# Nanobody recognition of a DUF1428 protein

Target, a DUF1428 domain-containing protein from Rhodobacterales: MYIEAMVAPVKSASKDEYVATSQAMAKLFKQHGALAYCECWGSDVPDGKRTSFPLAVALEKDETCAICFITYPDKATRDSCMEAVMSDPEAEAMFQSLPLDGARMIFGGFETVVSA

Starting nanobody: QVQLQESGGGLVQAGGSLRLSCAASGYTFITYAMGWYRQAPGKEREFVAAIRYSGRTEYADSVKGRFTISRDNAKNTVYLQMNSLKPEDTAVYYCAAALNPFSGLDYWGQGTQVTVSS

Backbone model:
């Protein structure tokens, strides 16, 4: 099992717009082989001193950390899904309409090494 | 560490051709966009060409018809075929990449010199 994870700052006032667009994105990713698409809104996130989720994305006081986890059967399926999504003009419109700051977004791919 | 490594620069006579390559390494699964910029001495860095993962291309007006950008997605490599070179094409050519559609071109190579003699 392979996971793509993202953390991004989102204006707290834009939550409904973020959720609505994320629902459309979730459909698209699942159509191309994602097993799950989970969008999470920061609820109880410590500020930290040396590092934290807020520090990692340079969170501003009117913003919330959003975290997304996309689960795939394997890395090959994640690669194929991303190829299809990045080639789709409708997906590009969805990316541009998300009310997140992409310059501060962090992301990456992860292999599942423990599952319970 | 994401690293961009250019190659293929050099000295060429006006009217000649060169092919630049740029390979991405480190985090190399998919780059959303890759492109080329150039900077002549005493001038601002200027856009030359870009290519998206989909293969969609974009060119500066000054190079249209002479330069062709292409990419090999399996190798995370972009190429710039430069034909009909002119002395005004003399510059350091920089490769640049955006890893996702939300950020700008955050990763830059160290540059490769292209010199076109008359």
């Amino acid at each position: 099992m392979y996971i793509e994870a993202m953390v991004a700052p989102v204006k707290s006032a834009s939550k409904d717009e973020y959720v609505a667009t994320s629902q459309a994105m979730a459909k698209l990713f699942k159509q191309h082989g994602a097993l799950a698409y989970c969008e999470c809104w920061g609820s109880d996130v410590p500020d930290g001193k040396r590092t934290s989720f807020p520090l990692a994305v340079a969170l501003e006081k009117d913003e919330t950390c959003a975290i997304c986890f996309i689960t795939y059967p394997d890395k090959a399926t994640r690669d194929s899904c991303m190829e299809a999504v990045m080639s789709d003009p409708e997906a590009e419109a969805m990316f541009q309409s998300l009310p997140l700051d992409g310059a501060r977004m962090i992301f990456g791919g992860f292999e599942t090494v423990v599952s319970a | 560490q994401v690293q961009l490594q250019e190659s293929g620069g050099g000295l060429v006579q006006a009217g000649g051709s060169l092919r630049l390559s740029c390979a991405a390494s480190g985090y190399t699964f998919i780059t959303y966009a890759m492109g080329w910029y150039r900077q002549a001495p005493g001038k601002e860095r200027e856009f030359v060409a870009a290519i998206r993962y989909s293969g969609r291309t974009e060119y500066a007006d000054s190079v249209k018809g002479r330069f062709t950008i292409s990419r090999d997605n399996a190798k995370n490599t972009v190429y710039l075929q430069m034909n009909s070179l002119k002395p005004e094409d003399t510059a350091v050519y920089y490769c640049a990449a955006a890893l996702n559609p939300f950020s700008g071109l955050d990763y830059w190579g160290q540059g490769t010199q292209v010199t076109v003699s008359s």

The site combines a helical surface of the target, including E83, M86, E92 and F95, with loop residue M105 and strand residues E4 and F107. Initially the binder's CDR1 lies near M82, CDR2 reaches E83, M86 and E92, and CDR3 covers F95 through F107. Numbering is sequential along each chain, not by an antibody scheme.

All structures and effects described here come from computational prediction, not measurement. Each trial modifies the baseline, the best design so far, and replacements always refer to binder residues.

1. L99->V/N100->I ranks about level with the starting design, which remains the baseline. In CDR3, I100 lies against the target's M105 and F107 as asparagine did, while the shorter V99 leaves F107 and only grazes M86. A more hydrophobic residue at 100 brings no net gain in this combination.

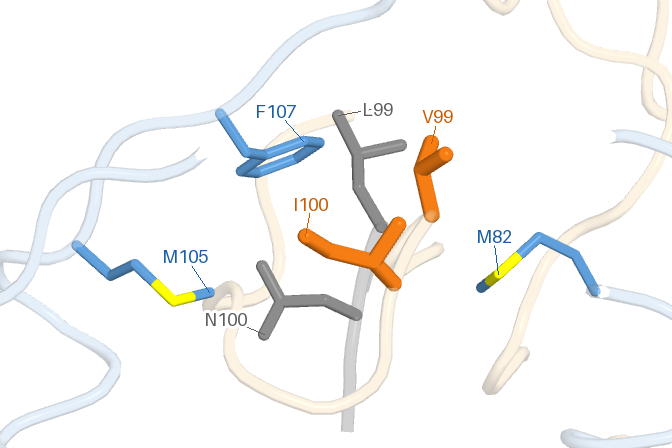
L99->V/N100->I near target M82, M105 and F107, with old side chains in gray, new ones in orange and target residues in blue. The close-ups each come from a single predicted structure, whose polar contacts are dashed; the text goes by what most predictions agree on, which may be fewer bonds.

2. I30->R/L99->H/P101->D is predicted to bind worse and is dropped. The original residues meet nonpolar target side chains: I30 touches M82 and M86, L99 touches F107, and P101 touches F95. The variant cannot be placed reliably. Polar groups may suit some of these surfaces poorly, but no single replacement can be blamed.

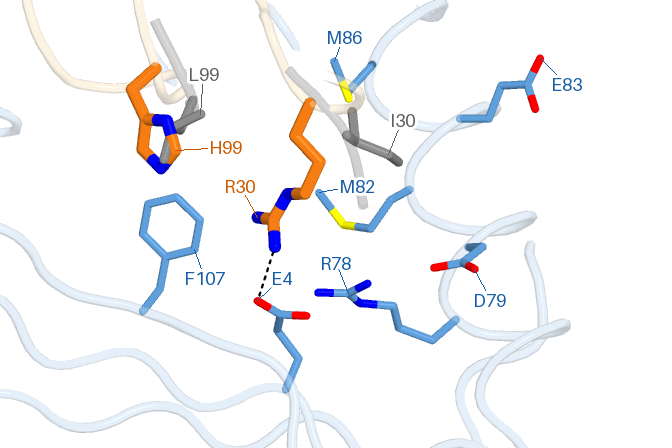
I30->R/L99->H near target M82, M86 and F107.

3. F29->R ranks better and becomes the baseline. In CDR1, the phenylalanine rested against the target's R78, D79 and M82, whereas the arginine has no consistent partner in this model. A flexible, charged side chain may be more comfortable than a ring beside this partly charged patch, though the contacts do not explain the gain.

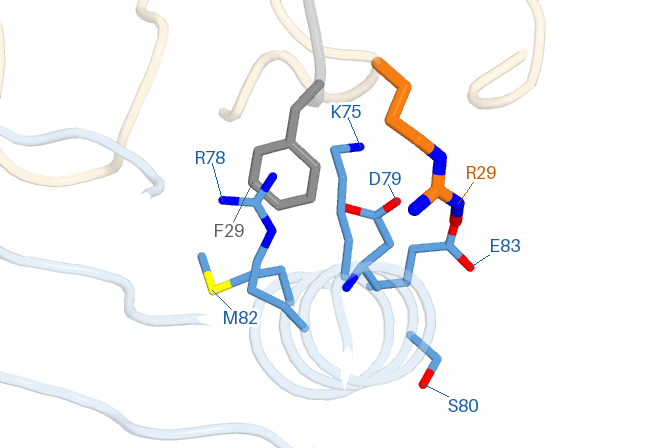
F29->R beside target R78, D79 and M82.

4. Y32->W/F102->V/S103->G leaves predicted affinity essentially unchanged, so the baseline stands. W32 keeps tyrosine's contact with the target's M86 and extends to E92. V102 retains target F95, L100 and M105, trading L98 for G102, while binder position 103 stays peripheral. Small gains and losses may cancel, or each replacement may be neutral.

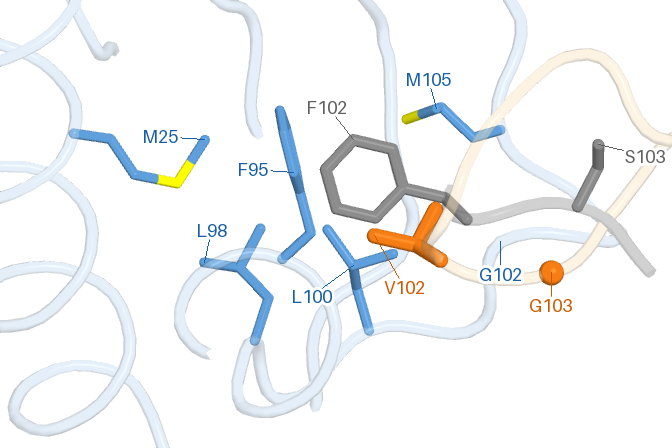
F102->V/S103->G near target F95, L98, L100, G102 and M105.

5. I30->R/Y32->W/S54->Y scores above the baseline and is carried forward. R30 keeps the target's M86 but gives up M82 and E83. W32 spreads from M86 to E92 and F95. In CDR2, Y54 preserves serine's contact with S87 and hydrogen bond to E92 while adding packing against P89 and E92, and binder R52 also settles against E92. Broader aromatic coverage of the helical surface is a plausible cause, although the replacements are not separated.

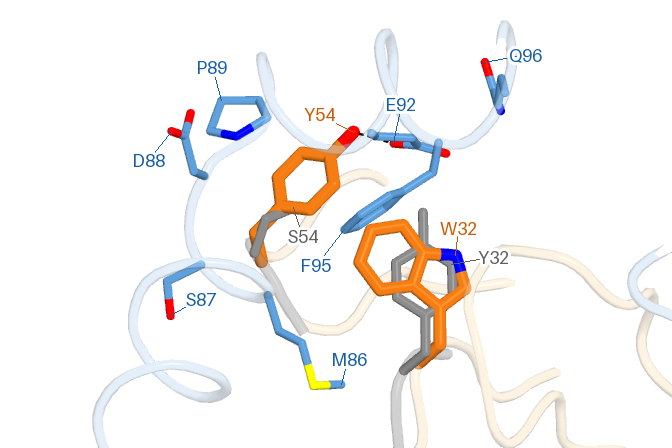
S54->Y/Y32->W against target M86, S87, P89, E92 and F95.

6. With P101->L/F102->G, predicted affinity falls sharply, and the pair is discarded. P101 sat on the target's F95, while F102 contacted F95, L98, L100 and M105 and made a backbone hydrogen bond to target G102. No dependable pose remains. Glycine removes the side chain that covered this hydrophobic patch, and both replacements could loosen CDR3.

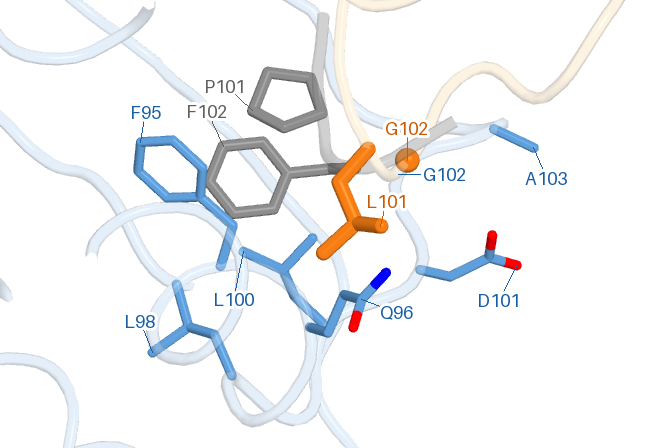
P101->L/F102->G laid onto the earlier pose, near target F95, L98, L100 and G102.

7. The calculation favors R30->K, and lysine enters the baseline. Both residues lie against the target's M86, so the positive charge and the packing partner are unchanged. Lysine's slimmer tip may be easier to accommodate, but the contacts offer no clear reason.

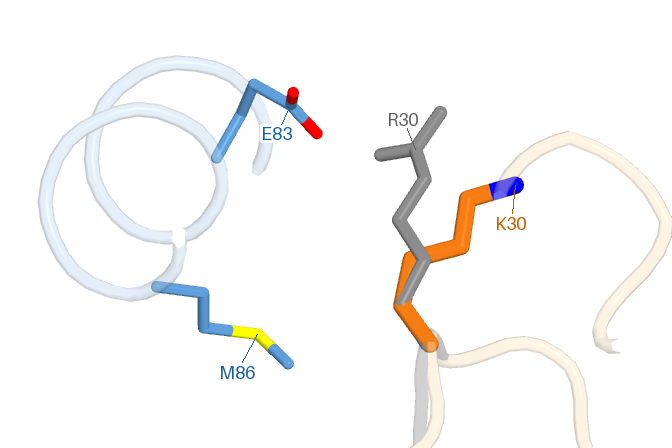
R30->K beside target E83 and M86.

8. N100->Y ranks worse and is not kept. Tyrosine retains the target's F107, reaches M82 and hydrogen-bonds to E4, but loses M105. Elsewhere, binder R29 loses a contact it had acquired with F107, W32 leaves F95, and F102 leaves L98. The rigid ring appears to win its hydrogen bond at the expense of the surrounding fit.

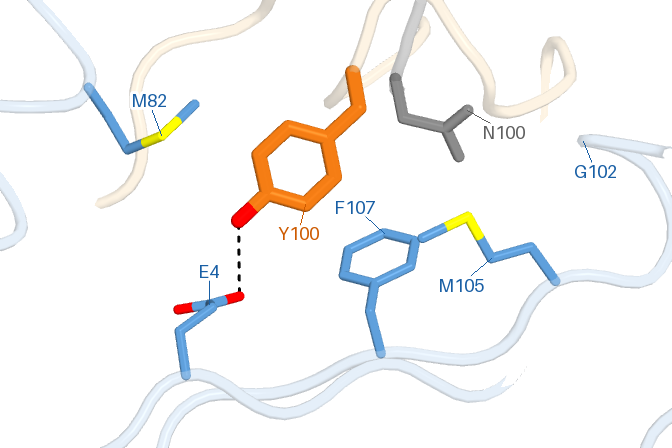
N100->Y among target E4, M82, M105 and F107.

9. P101->A scores about the same as the baseline, which keeps its proline. Alanine still touches the target's F95, and its backbone hydrogen-bonds to Q96. Binder N100 gains a hydrogen bond to the backbone of target G102, while W32 loses its packing against E92. The proline ring thus seems dispensable when another small nonpolar residue takes its place.

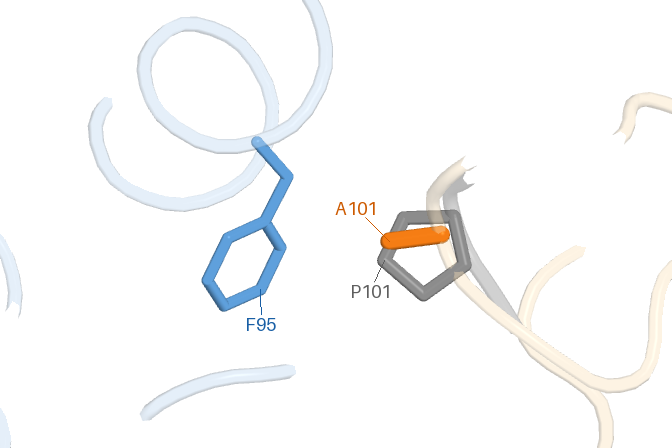
P101->A against target F95.

10. Predicted affinity rises with N100->M/S103->G, and both are retained. M100 adds the target's F95 to asparagine's partners, M105 and F107, while G103 only skims target G102 and A103, as serine did. Binder W32 gains V85, L99 gains F107 and P101 gains E92, although F102 loses L98. Flexible methionine may fit this hydrophobic surface better than the tyrosine of trial 8, but its effect cannot be separated from that of glycine.

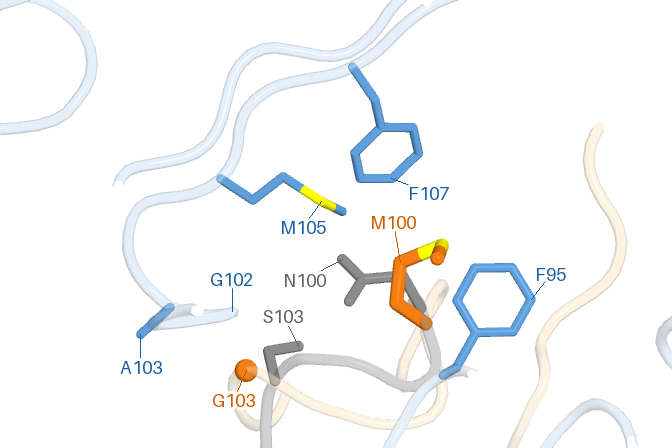
N100->M/S103->G near target F95, G102, A103, M105 and F107.

11. R52->G is strongly disfavored by the calculation, leaving the baseline in place. This CDR2 arginine lay against the target's E92 and formed a salt bridge with it. Without it, the model finds no reliable arrangement of the complex. The charge pair is probably an anchor, although glycine may also make the loop more mobile.

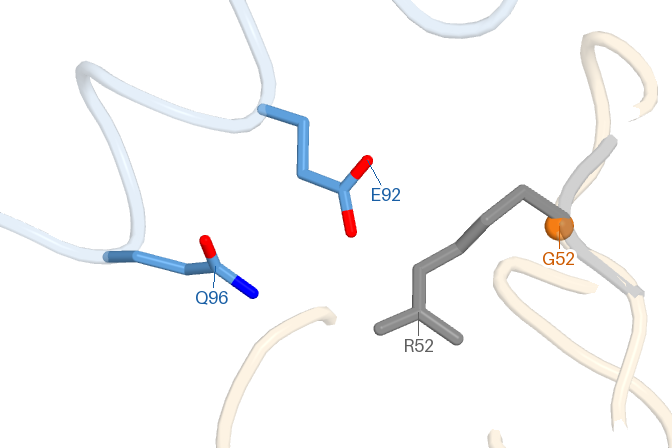
R52->G laid onto the earlier pose, near target E92 and Q96.

12. Y53->K/Y54->F ranks far worse and is set aside. Y53 packed against the target's E83 and M86 and hydrogen-bonded to E83, while Y54 covered S87, P89 and E92 and hydrogen-bonded to E92. The variant's placement is uncertain. Lysine could in principle pair with E83 but lacks a flat ring, and phenylalanine has no hydroxyl to offer E92. Either loss could matter.

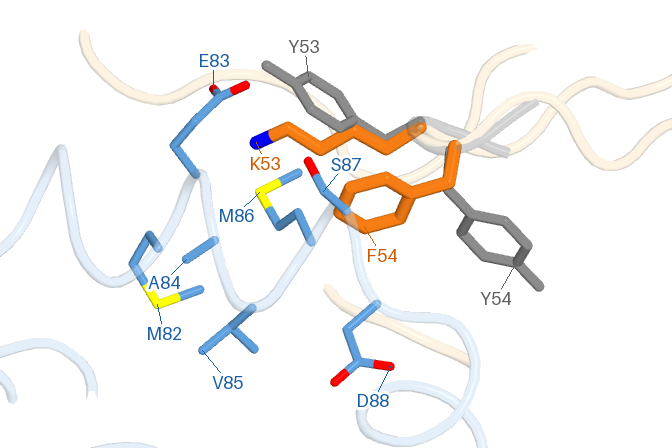
Y53->K/Y54->F laid onto the earlier pose, near target E83, M86 and S87.

13. Y53->E alone is predicted to bind far worse and is also rejected. Tyrosine's hydrogen bond to the target's E83 and its packing on E83 and M86 give way to an unresolved pose. Glutamate would bring like charges together, and it shares with the lysine of trial 12 the lack of an aromatic face for M86.

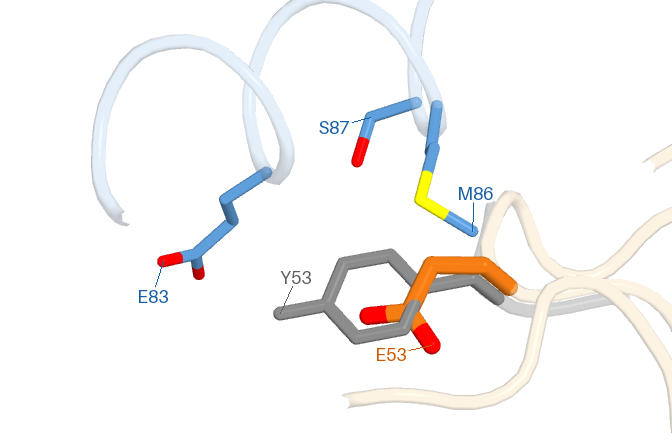
Y53->E near target E83, M86 and S87.

14. G103->R scores far below the baseline, so glycine stays. It only brushed the target's G102 and A103, whereas arginine hydrogen-bonds to the backbone of target F95, L98 and L100 with the binder in a different pose. The established arrangement may have no room for so long a side chain, and the new bonds apparently do not compensate.

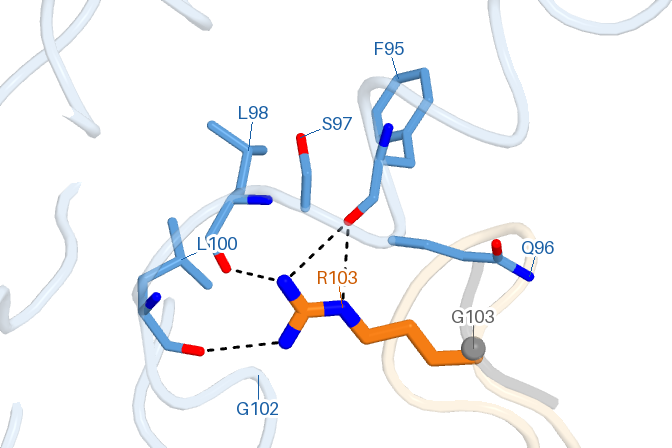
G103->R near target F95, L98, L100 and G102, with the old binder laid onto the new pose.

15. The calculation disfavors K30->W/F102->W, and neither is kept. W30 extends from the target's M86 to D79, M82 and E83, hydrogen-bonding to E83. W102 keeps F95 and M105, leaves target G102, and reaches M6 and F107. The pose shifts: binder Y27 gains a hydrogen bond to R78 and M100 touches M82, but R29 loses its F107 contact and a salt bridge it had formed with E4. Although R29 also escapes the like charge of R78, the added bulk seems to displace more than it contributes.

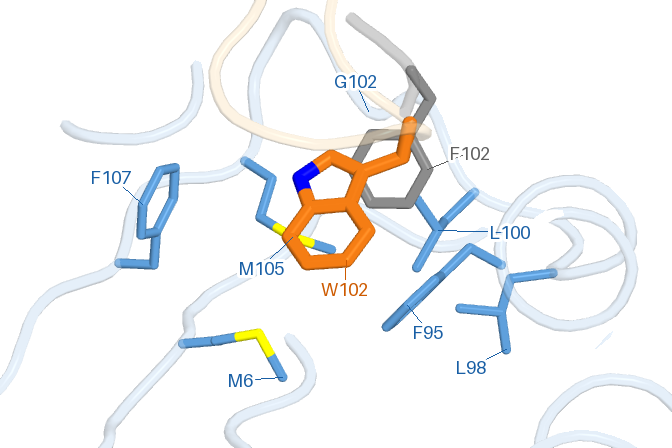
F102->W among target M6, F95, G102, M105 and F107.

16. T31->V/Y54->F lowers predicted affinity steeply and is not adopted. T31 made only glancing contact with the target's M86, while Y54 lay across S87, P89 and E92 and hydrogen-bonded to E92. The variant has no trustworthy pose. Since trial 12 also includes Y54->F, suspicion falls on the missing hydroxyl, but that replacement is never tested alone.

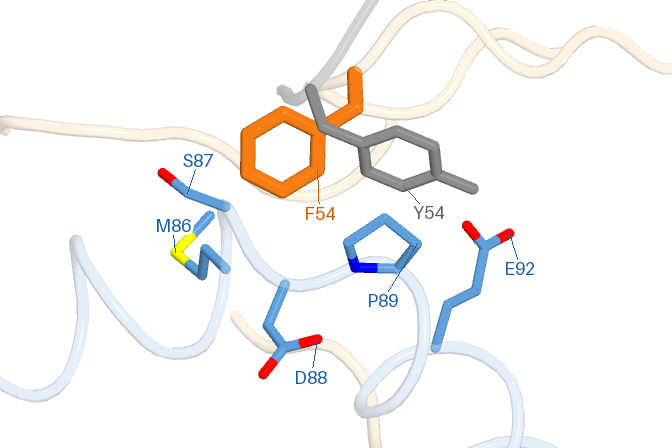
Y54->F near target S87, P89 and E92.

17. A33->I/F102->V ranks better and becomes the baseline. Neither alanine nor isoleucine at 33 touches the target consistently. V102 gives up the target's F95 and M105, keeps G102 and gains Q96. Binder P101 loses a backbone hydrogen bond to Q96, but W32 gains a hydrogen bond to E92 and R56 forms a salt bridge with it. The pair may let the loops settle more closely around E92. F102->V was part of a neutral combination in trial 4, so I33 or the intervening changes may matter.

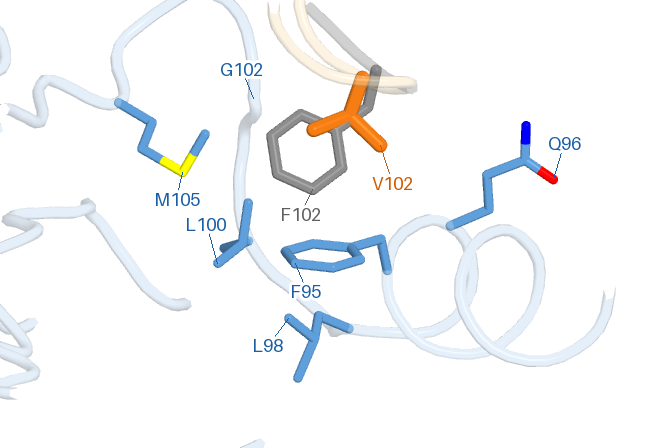
F102->V near target F95, Q96, G102 and M105.

The best design, from trial 17, ranks far better than the start and has a confidently predicted interface. It carries F29->R/I30->K/Y32->W/A33->I/S54->Y/N100->M/F102->V/S103->G.

Final nanobody: QVQLQESGGGLVQAGGSLRLSCAASGYTRKTWIMGWYRQAPGKEREFVAAIRYYGRTEYADSVKGRFTISRDNAKNTVYLQMNSLKPEDTAVYYCAAALMPVGGLDYWGQGTQVTVSS

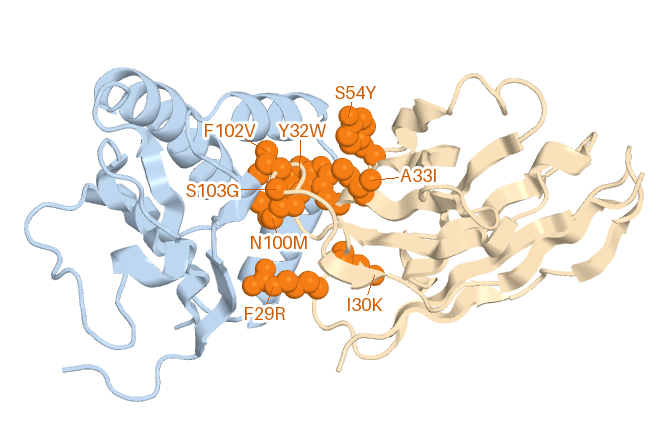
The final complex, with the target in pale blue, the binder in pale orange and side chains that differ from the start as orange spheres.

The predictions favor a binder that surrounds the target's E92 with complementary groups: salt bridges from R52 and R56, and hydrogen bonds from W32 and Y54, whose rings also cover the neighboring helical surface. Binder Y53 supplies both a hydrogen bond to E83 and packing on M86. R52 and Y53 have the most direct support, since single replacements of either score far worse. In CDR1, the calculation prefers lysine to arginine at 30, against M86, and arginine to phenylalanine at 29, where it ultimately pairs with E4.

Over the target's F95, M105 and F107, the predictions favor moderately sized nonpolar CDR3 residues: leucine at 99, methionine at 100, and proline or alanine at 101. Valine or phenylalanine serves at 102, with a small residue at 103. The replacements to avoid are glycine at 52, glutamate at 53, tyrosine at 100 and arginine at 103. Lysine at 53, phenylalanine at 54, glycine at 102 and tryptophan at 30 or 102 are also suspect, though only from combinations. Added contacts are not favored when they disturb the surrounding fit.